The starting design was a 92-residue helical minibinder directed at the bacterial CRISPR-associated endonuclease Cas1. All structures and binding effects described here were computed, not measured.

Target sequence: MQLIDPKKFGLSSRTIIGKLSQNHFVIIKDRKSRIIMKDGNQILEQINLLHDNKQNIVISLATNAPVCSKATAFLMERGIDILSLEKH

Starting design: QRMERLADYYLERAEDRELRLAIRFLRDVLRMIREMRRSGRASSREVRIAALLLRFAIRRLERLREVVPESEREYAEDLIRIAREALRRLEQ

The binder laid its second and third helices across the target's strands and neighbouring loops. From helix 2, Phe25 met target Ser60 and Leu83, Asp28 hydrogen-bonded to target His24, and Met32 rested against target Met1 and Leu20. From helix 3, Ile49, Leu53 and Phe56 covered a largely nonpolar strip running from target Leu3 to Leu85, while Arg60 formed a salt bridge with target Asp81.

## Candidate 1: M32K, R60Q

After M32K and R60Q, the binder was predicted to hold the target more loosely than the starting design did. Lys32 still met target Met1 and Leu20, but brought a charge to nonpolar surroundings. Neutral Gln60 lost the salt bridge to target Asp81, which binder Arg24 took up. Either change could have been responsible.

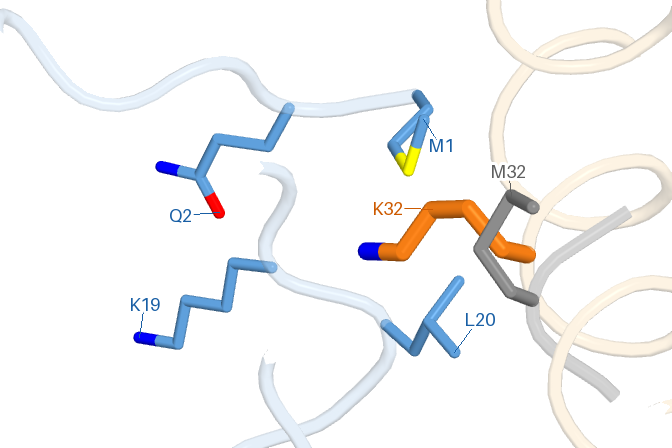
M32K near target Met1 and Leu20, with the old side chain gray, the new one orange and target residues blue. Dashes in these pictures mark polar contacts in a single prediction; the text follows the consensus of the predictions, so the two can differ.

## Candidate 2: L53I, F56W

The computed outcome for L53I and F56W, against the running best, was a large loss. No reliable complex emerged. Leu53 had touched target Met1, Val26 and Ile28, and Phe56 the patch around target Ala62 and Leu85; altered branching or a bulkier ring may have spoiled that fit.

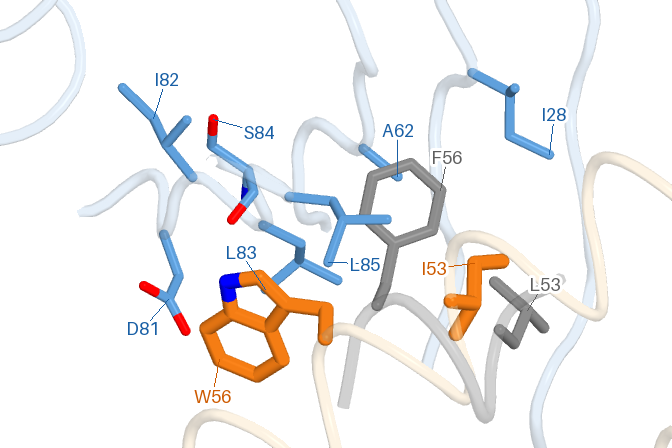
L53I and F56W beside target Ile28, Ala62, Leu83 and Leu85.

## Candidate 3: M32A, E70P

Given M32A and E70P, predicted binding stayed level. Ala32 still reached target Met1 and Leu20, suggesting that a long side chain was unnecessary there. Binder position 70, in helix 4, made no lasting target contact in either form. Neither change was kept.

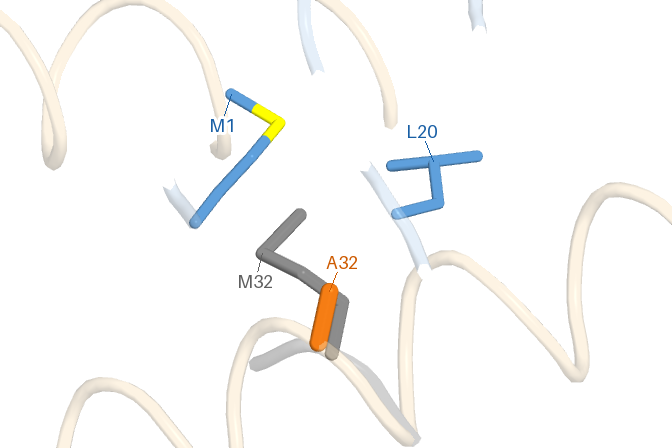
M32A beside target Met1 and Leu20.

## Candidate 4: E18Q, F56L

Modelled with the target, the E18Q/F56L variant seemed no different as a binder. Leu56 preserved the phenylalanine's contacts with target Ala62, Thr63 and Leu83 through Leu85, so an aromatic ring appeared dispensable. Binder position 18 stayed off the interface. The running best was unchanged.

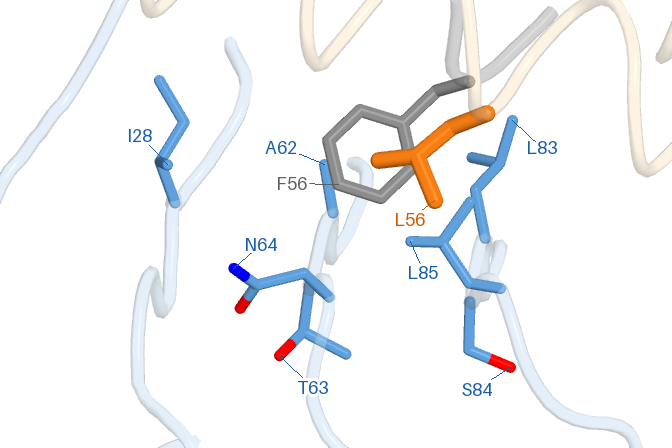
F56L among target Ala62, Thr63, Leu83 and Leu85.

## Candidate 5: M36D, R45P, R59Y, R63Q

The M36D/R45P/R59Y/R63Q variant fell far short of the running best in predicted binding. Its placement was uncertain. Binder Arg45 had contacted target Leu3, and Arg63 the backbone of target Ser84 and Glu86. Proline might have disturbed helix 3, and aspartate was a poor match for target Met1, but neither was tested alone.

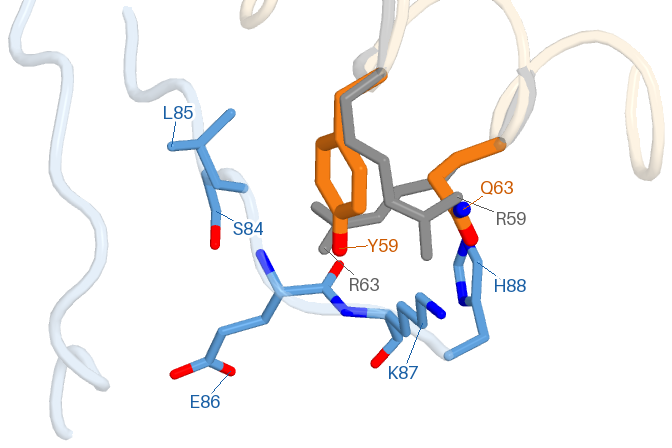
R59Y and R63Q, overlaid on the earlier pose, near target Ser84, Leu85 and Glu86.

## Candidate 6: M32F, R60H

After M32F and R60H, the modelled hold on the target was far looser. His60 stayed against target Leu83 but lost the bridge to Asp81, which again paired with binder Arg24. Phe32 kept the methionine's partners, yet binder Leu53 left target Met1 and Val26, perhaps because the ring crowded that end.

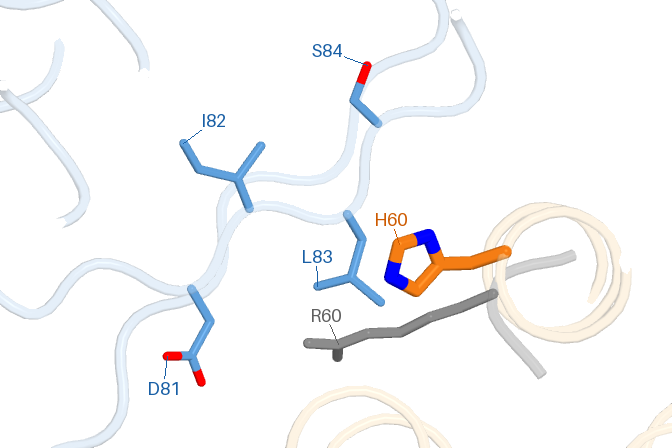
R60H near target Asp81 and Leu83.

## Candidate 7: L21Y, F56M

For L21Y and F56M, the predicted result was a large loss. Tyr21, like the leucine, only grazed target Asp81. Met56 retained most of its patch, exchanging target Ser84 for Asn64. These modest shifts did not explain the outcome.

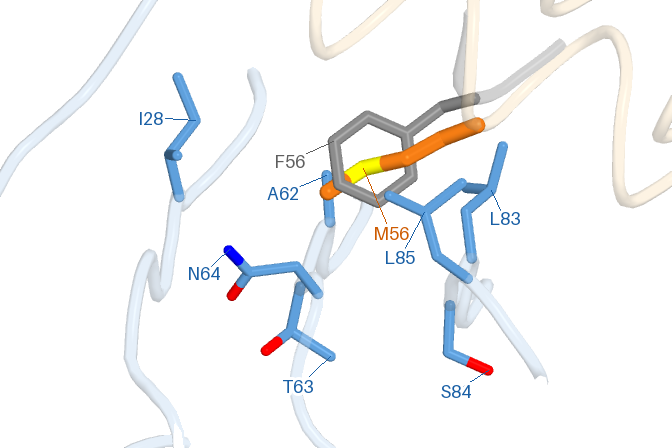
F56M among target Ala62, Asn64, Leu83 and Leu85.

## Candidate 8: V29A, E46I

Given V29A and E46I, computed binding dropped sharply. The binder found no dependable position. Val29 had brushed target Leu20, and Glu46 had lain against target Leu3. Isoleucine may have suited that exposed loop poorly, although shrinking Val29 could also have mattered.

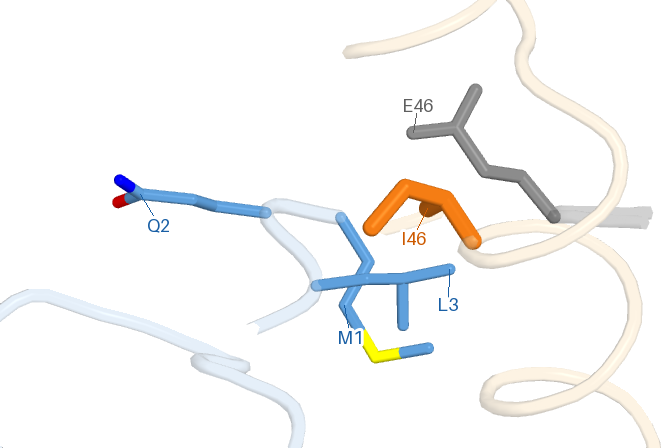
E46I, overlaid on the earlier pose, near target Met1, Gln2 and Leu3.

## Candidate 9: E46V, F56L

In the model, the E46V/F56L variant seemed a much weaker binder. Val46 lost target Leu3 and only skimmed Met1, while Leu56 kept most of its contacts. Since F56L had been tolerated in candidate 4, the shorter, branched side chain at position 46 was the likelier cause.

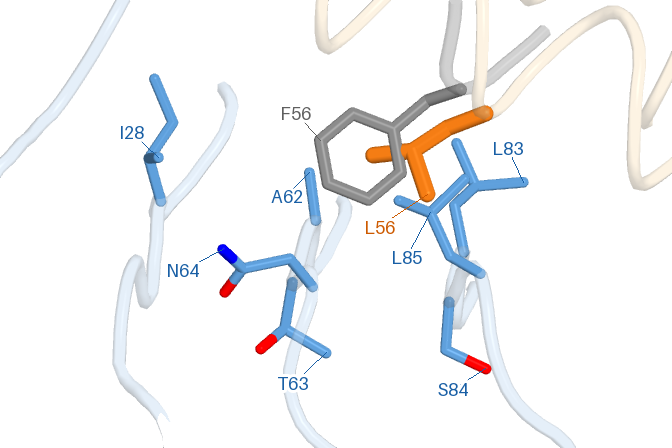
F56L near target Ala62, Leu83, Ser84 and Leu85.

## Candidate 10: R24S, D28L, E46R, L53F

The R24S/D28L/E46R/L53F variant was predicted to underperform the running best by a wide margin. No trustworthy complex was obtained. Leucine could not reproduce Asp28's hydrogen bond to target His24, serine shortened the side chain that had reached target Val58, and binder positions 46 and 53 were disturbed again. The effects could not be separated.

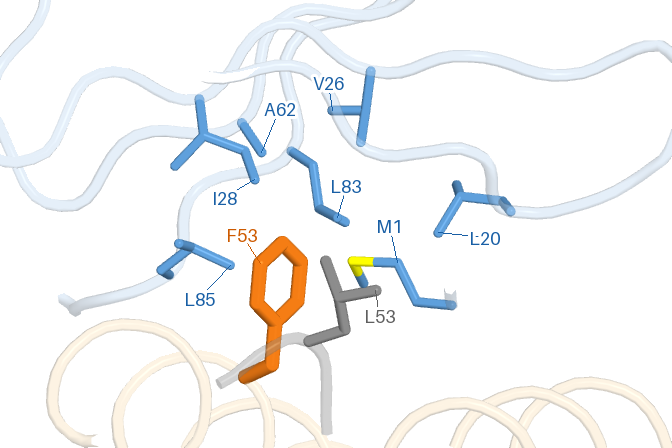
L53F near target Met1, Val26 and Ile28.

## Candidate 11: L53M, R59G

After L53M and R59G, the binder was expected to hold on far more loosely. Its pose was unresolved. Methionine may have fitted target Val26 and Ile28 less well than leucine, while glycine removed the side chain facing target Leu85 and could have destabilized helix 3.

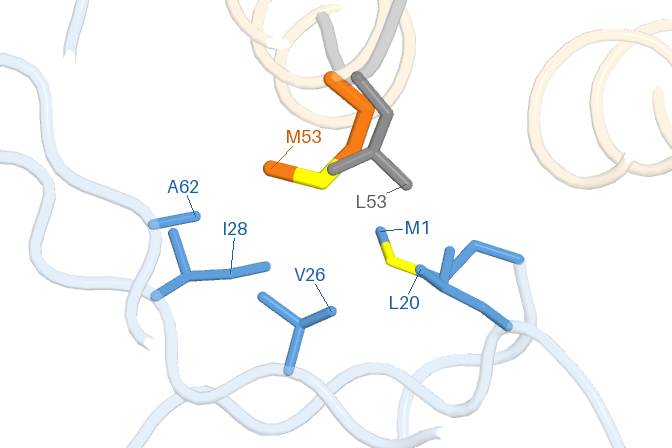
L53M near target Met1, Val26 and Ile28.

## Candidate 12: R55L, R63E

The computed outcome for R55L and R63E was a loss. Binder position 55 remained marginal to target Leu85. Glu63 could not donate the arginine's hydrogen bonds to the backbone of target Ser84 and Glu86, and binder Arg60 also lost its bridge to target Asp81. Charge reversal near these acidic residues was a plausible cause.

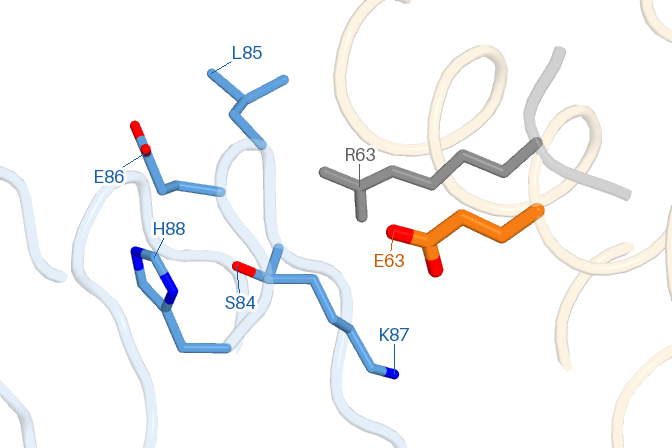
R63E beside target Ser84, Leu85 and Glu86.

## Candidate 13: M36I, F56E, R59Y, R63Y

Given M36I, F56E, R59Y and R63Y, predicted binding fell steeply. No convincing arrangement was found. A carboxylate in place of Phe56, facing nonpolar target Ala62, Leu83 and Leu85, was the most evident liability, though the other changes may have contributed.

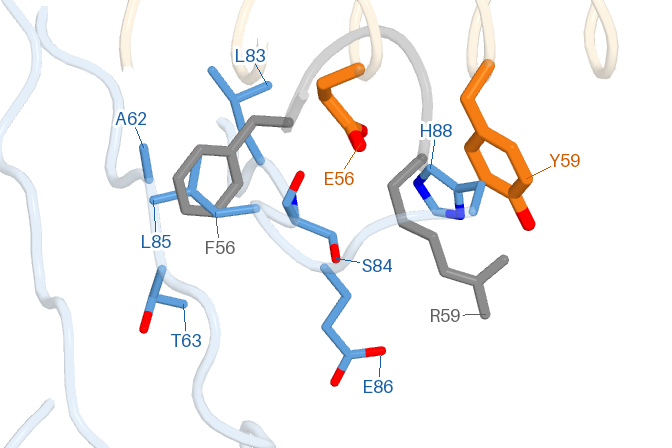
F56E and R59Y near target Ala62, Leu83 and Leu85.

## Candidate 14: E18Q, L21N, I49F, F56L

Modelled in the complex, the E18Q/L21N/I49F/F56L variant seemed a stronger binder. Phe49 kept target Leu3 and Ile16 and extended to Ile28 and Asp30, while binder Arg48 gained a salt bridge to that aspartate. Asn21 made no lasting contact. Because E18Q and F56L had been neutral together, fuller packing by Phe49 was the most plausible explanation, though L21N was not excluded. All four changes were carried forward.

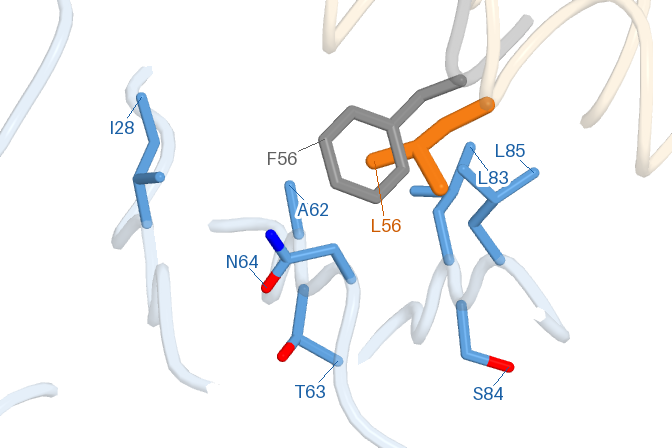
F56L beside target Ala62, Leu83, Ser84 and Leu85.

## Candidate 15: R31Q, A57S

The R31Q/A57S variant outperformed the running best in predicted binding. Binder position 31 remained clear of the target, and Ser57 added only a glancing contact with target Leu83. The contacts offered little explanation. Both changes were retained.

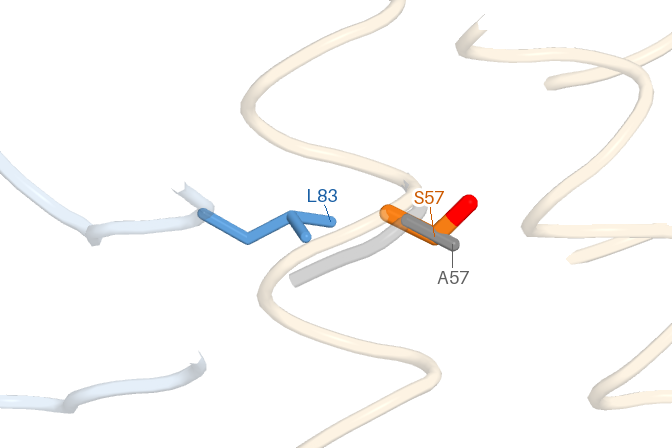
A57S near target Leu83.

## Candidate 16: M32A, R59Y

After M32A and R59Y, the binder was predicted to hold on more tightly than the running best. Ala32 kept its contacts and added a backbone-to-backbone hydrogen bond with target Met1, while binder Glu46 bonded to the backbone of target Leu3. Tyr59 replaced arginine against target Leu85, offering a broad ring to a nonpolar partner.

The smaller residue may have let the target's N-terminus settle closer. However, M32A had brought no gain in candidate 3, and R59Y had appeared in two much weaker candidates, so neither could be credited alone. Both were kept.

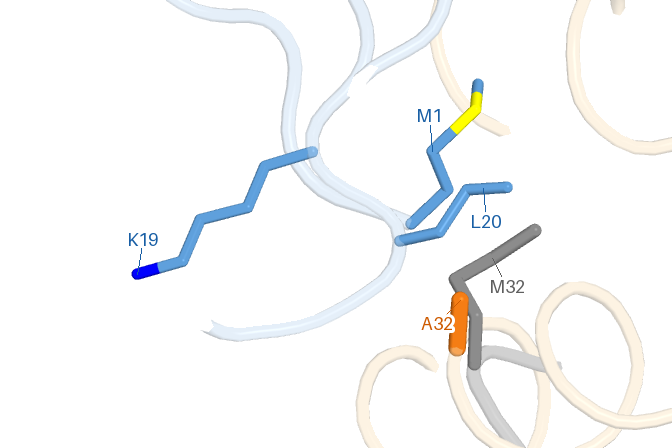
M32A near target Met1, Lys19 and Leu20.

## Candidate 17: L53N, L56F, Y59F, R63Y

The modelled outcome for L53N, L56F, Y59F and R63Y was a large loss. The binder could not be placed reliably. Phe56 had been accommodated earlier, Phe59 kept a ring, and Arg63 no longer made a lasting contact. Suspicion therefore fell mainly on polar Asn53 facing target Val26 and Ile28.

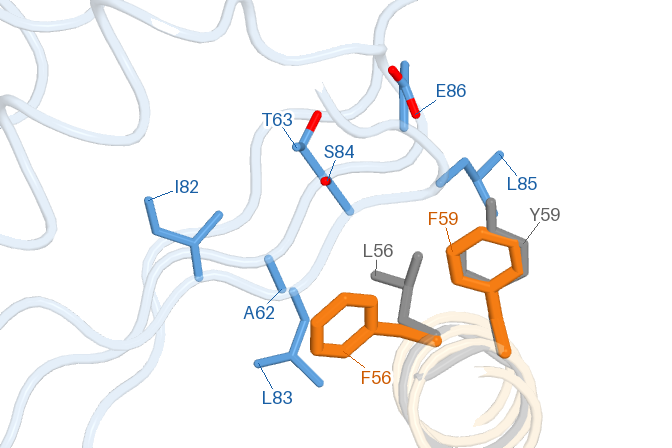
L56F and Y59F, overlaid on the earlier pose, near target Ala62, Leu83 and Leu85.

## Candidate 18: A32Y, L56S

Given A32Y and L56S, computed binding dropped sharply. No credible complex formed. Tyrosine may have obstructed the close approach of target Met1, and small, polar serine would have left the patch around target Ala62 and Leu85 poorly covered.

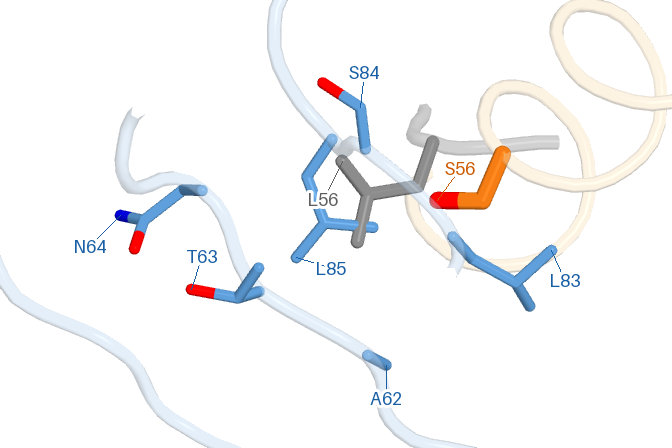
L56S near target Ala62, Leu83 and Leu85.

## Candidate 19: Q18W, F25Y

As modelled, the Q18W/F25Y variant seemed a weaker binder. Trp18 newly reached target Met76. Tyr25 hydrogen-bonded to target Ser60 but lost the phenylalanine's contact with Leu20, and binder Asp28 no longer nestled against target His24. The added interactions apparently did not compensate, and neither change was kept.

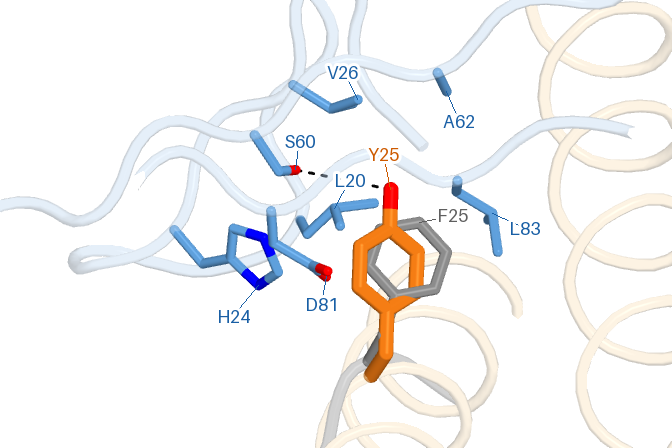
F25Y among target Leu20, His24, Ser60 and Leu83.

## The resulting design

Candidate 16 was the best overall, combining E18Q, L21N, R31Q, M32A, I49F, F56L, A57S and R59Y. It was predicted to bind far better than the starting design, with a confidently modelled interface.

Final sequence: QRMERLADYYLERAEDRQLRNAIRFLRDVLQAIREMRRSGRASSREVRFAALLLRLSIYRLERLREVVPESEREYAEDLIRIAREALRRLEQ

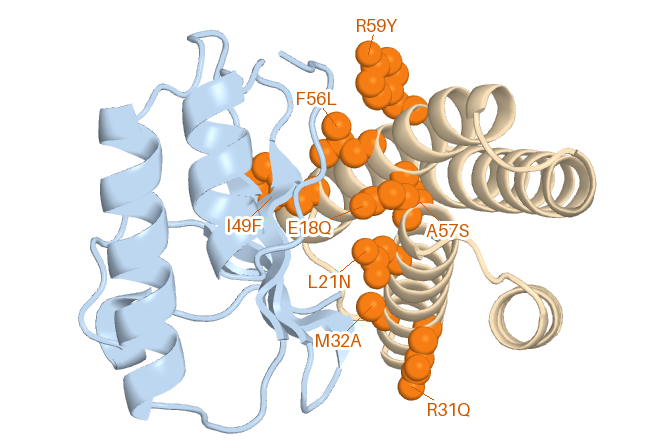
The final complex, with the target pale blue, the binder pale orange and side chains differing from the start shown as orange spheres.

The predictions favored a closely fitted nonpolar core: binder Phe25 against target Leu20 and Leu83, Phe49 against target Leu3, Ile16 and Ile28, Leu53 over target Val26 and Ile28, and leucine or phenylalanine at position 56 between target Ala62 and Leu85. A small residue at position 32 suited target Met1, and Tyr59 was accommodated beside target Leu85. Around this core, they favored binder Asp28 for target His24, Glu46 for the backbone of target Leu3, and Arg48 and Arg60 for target Asp30 and Asp81.

Every candidate that replaced binder Glu46, Leu53 or Arg60 fared worse, as did those with an aromatic or lysine at position 32, or a polar residue, methionine or tryptophan at position 56. These are the choices the predictions discouraged, although each was only ever seen alongside other changes.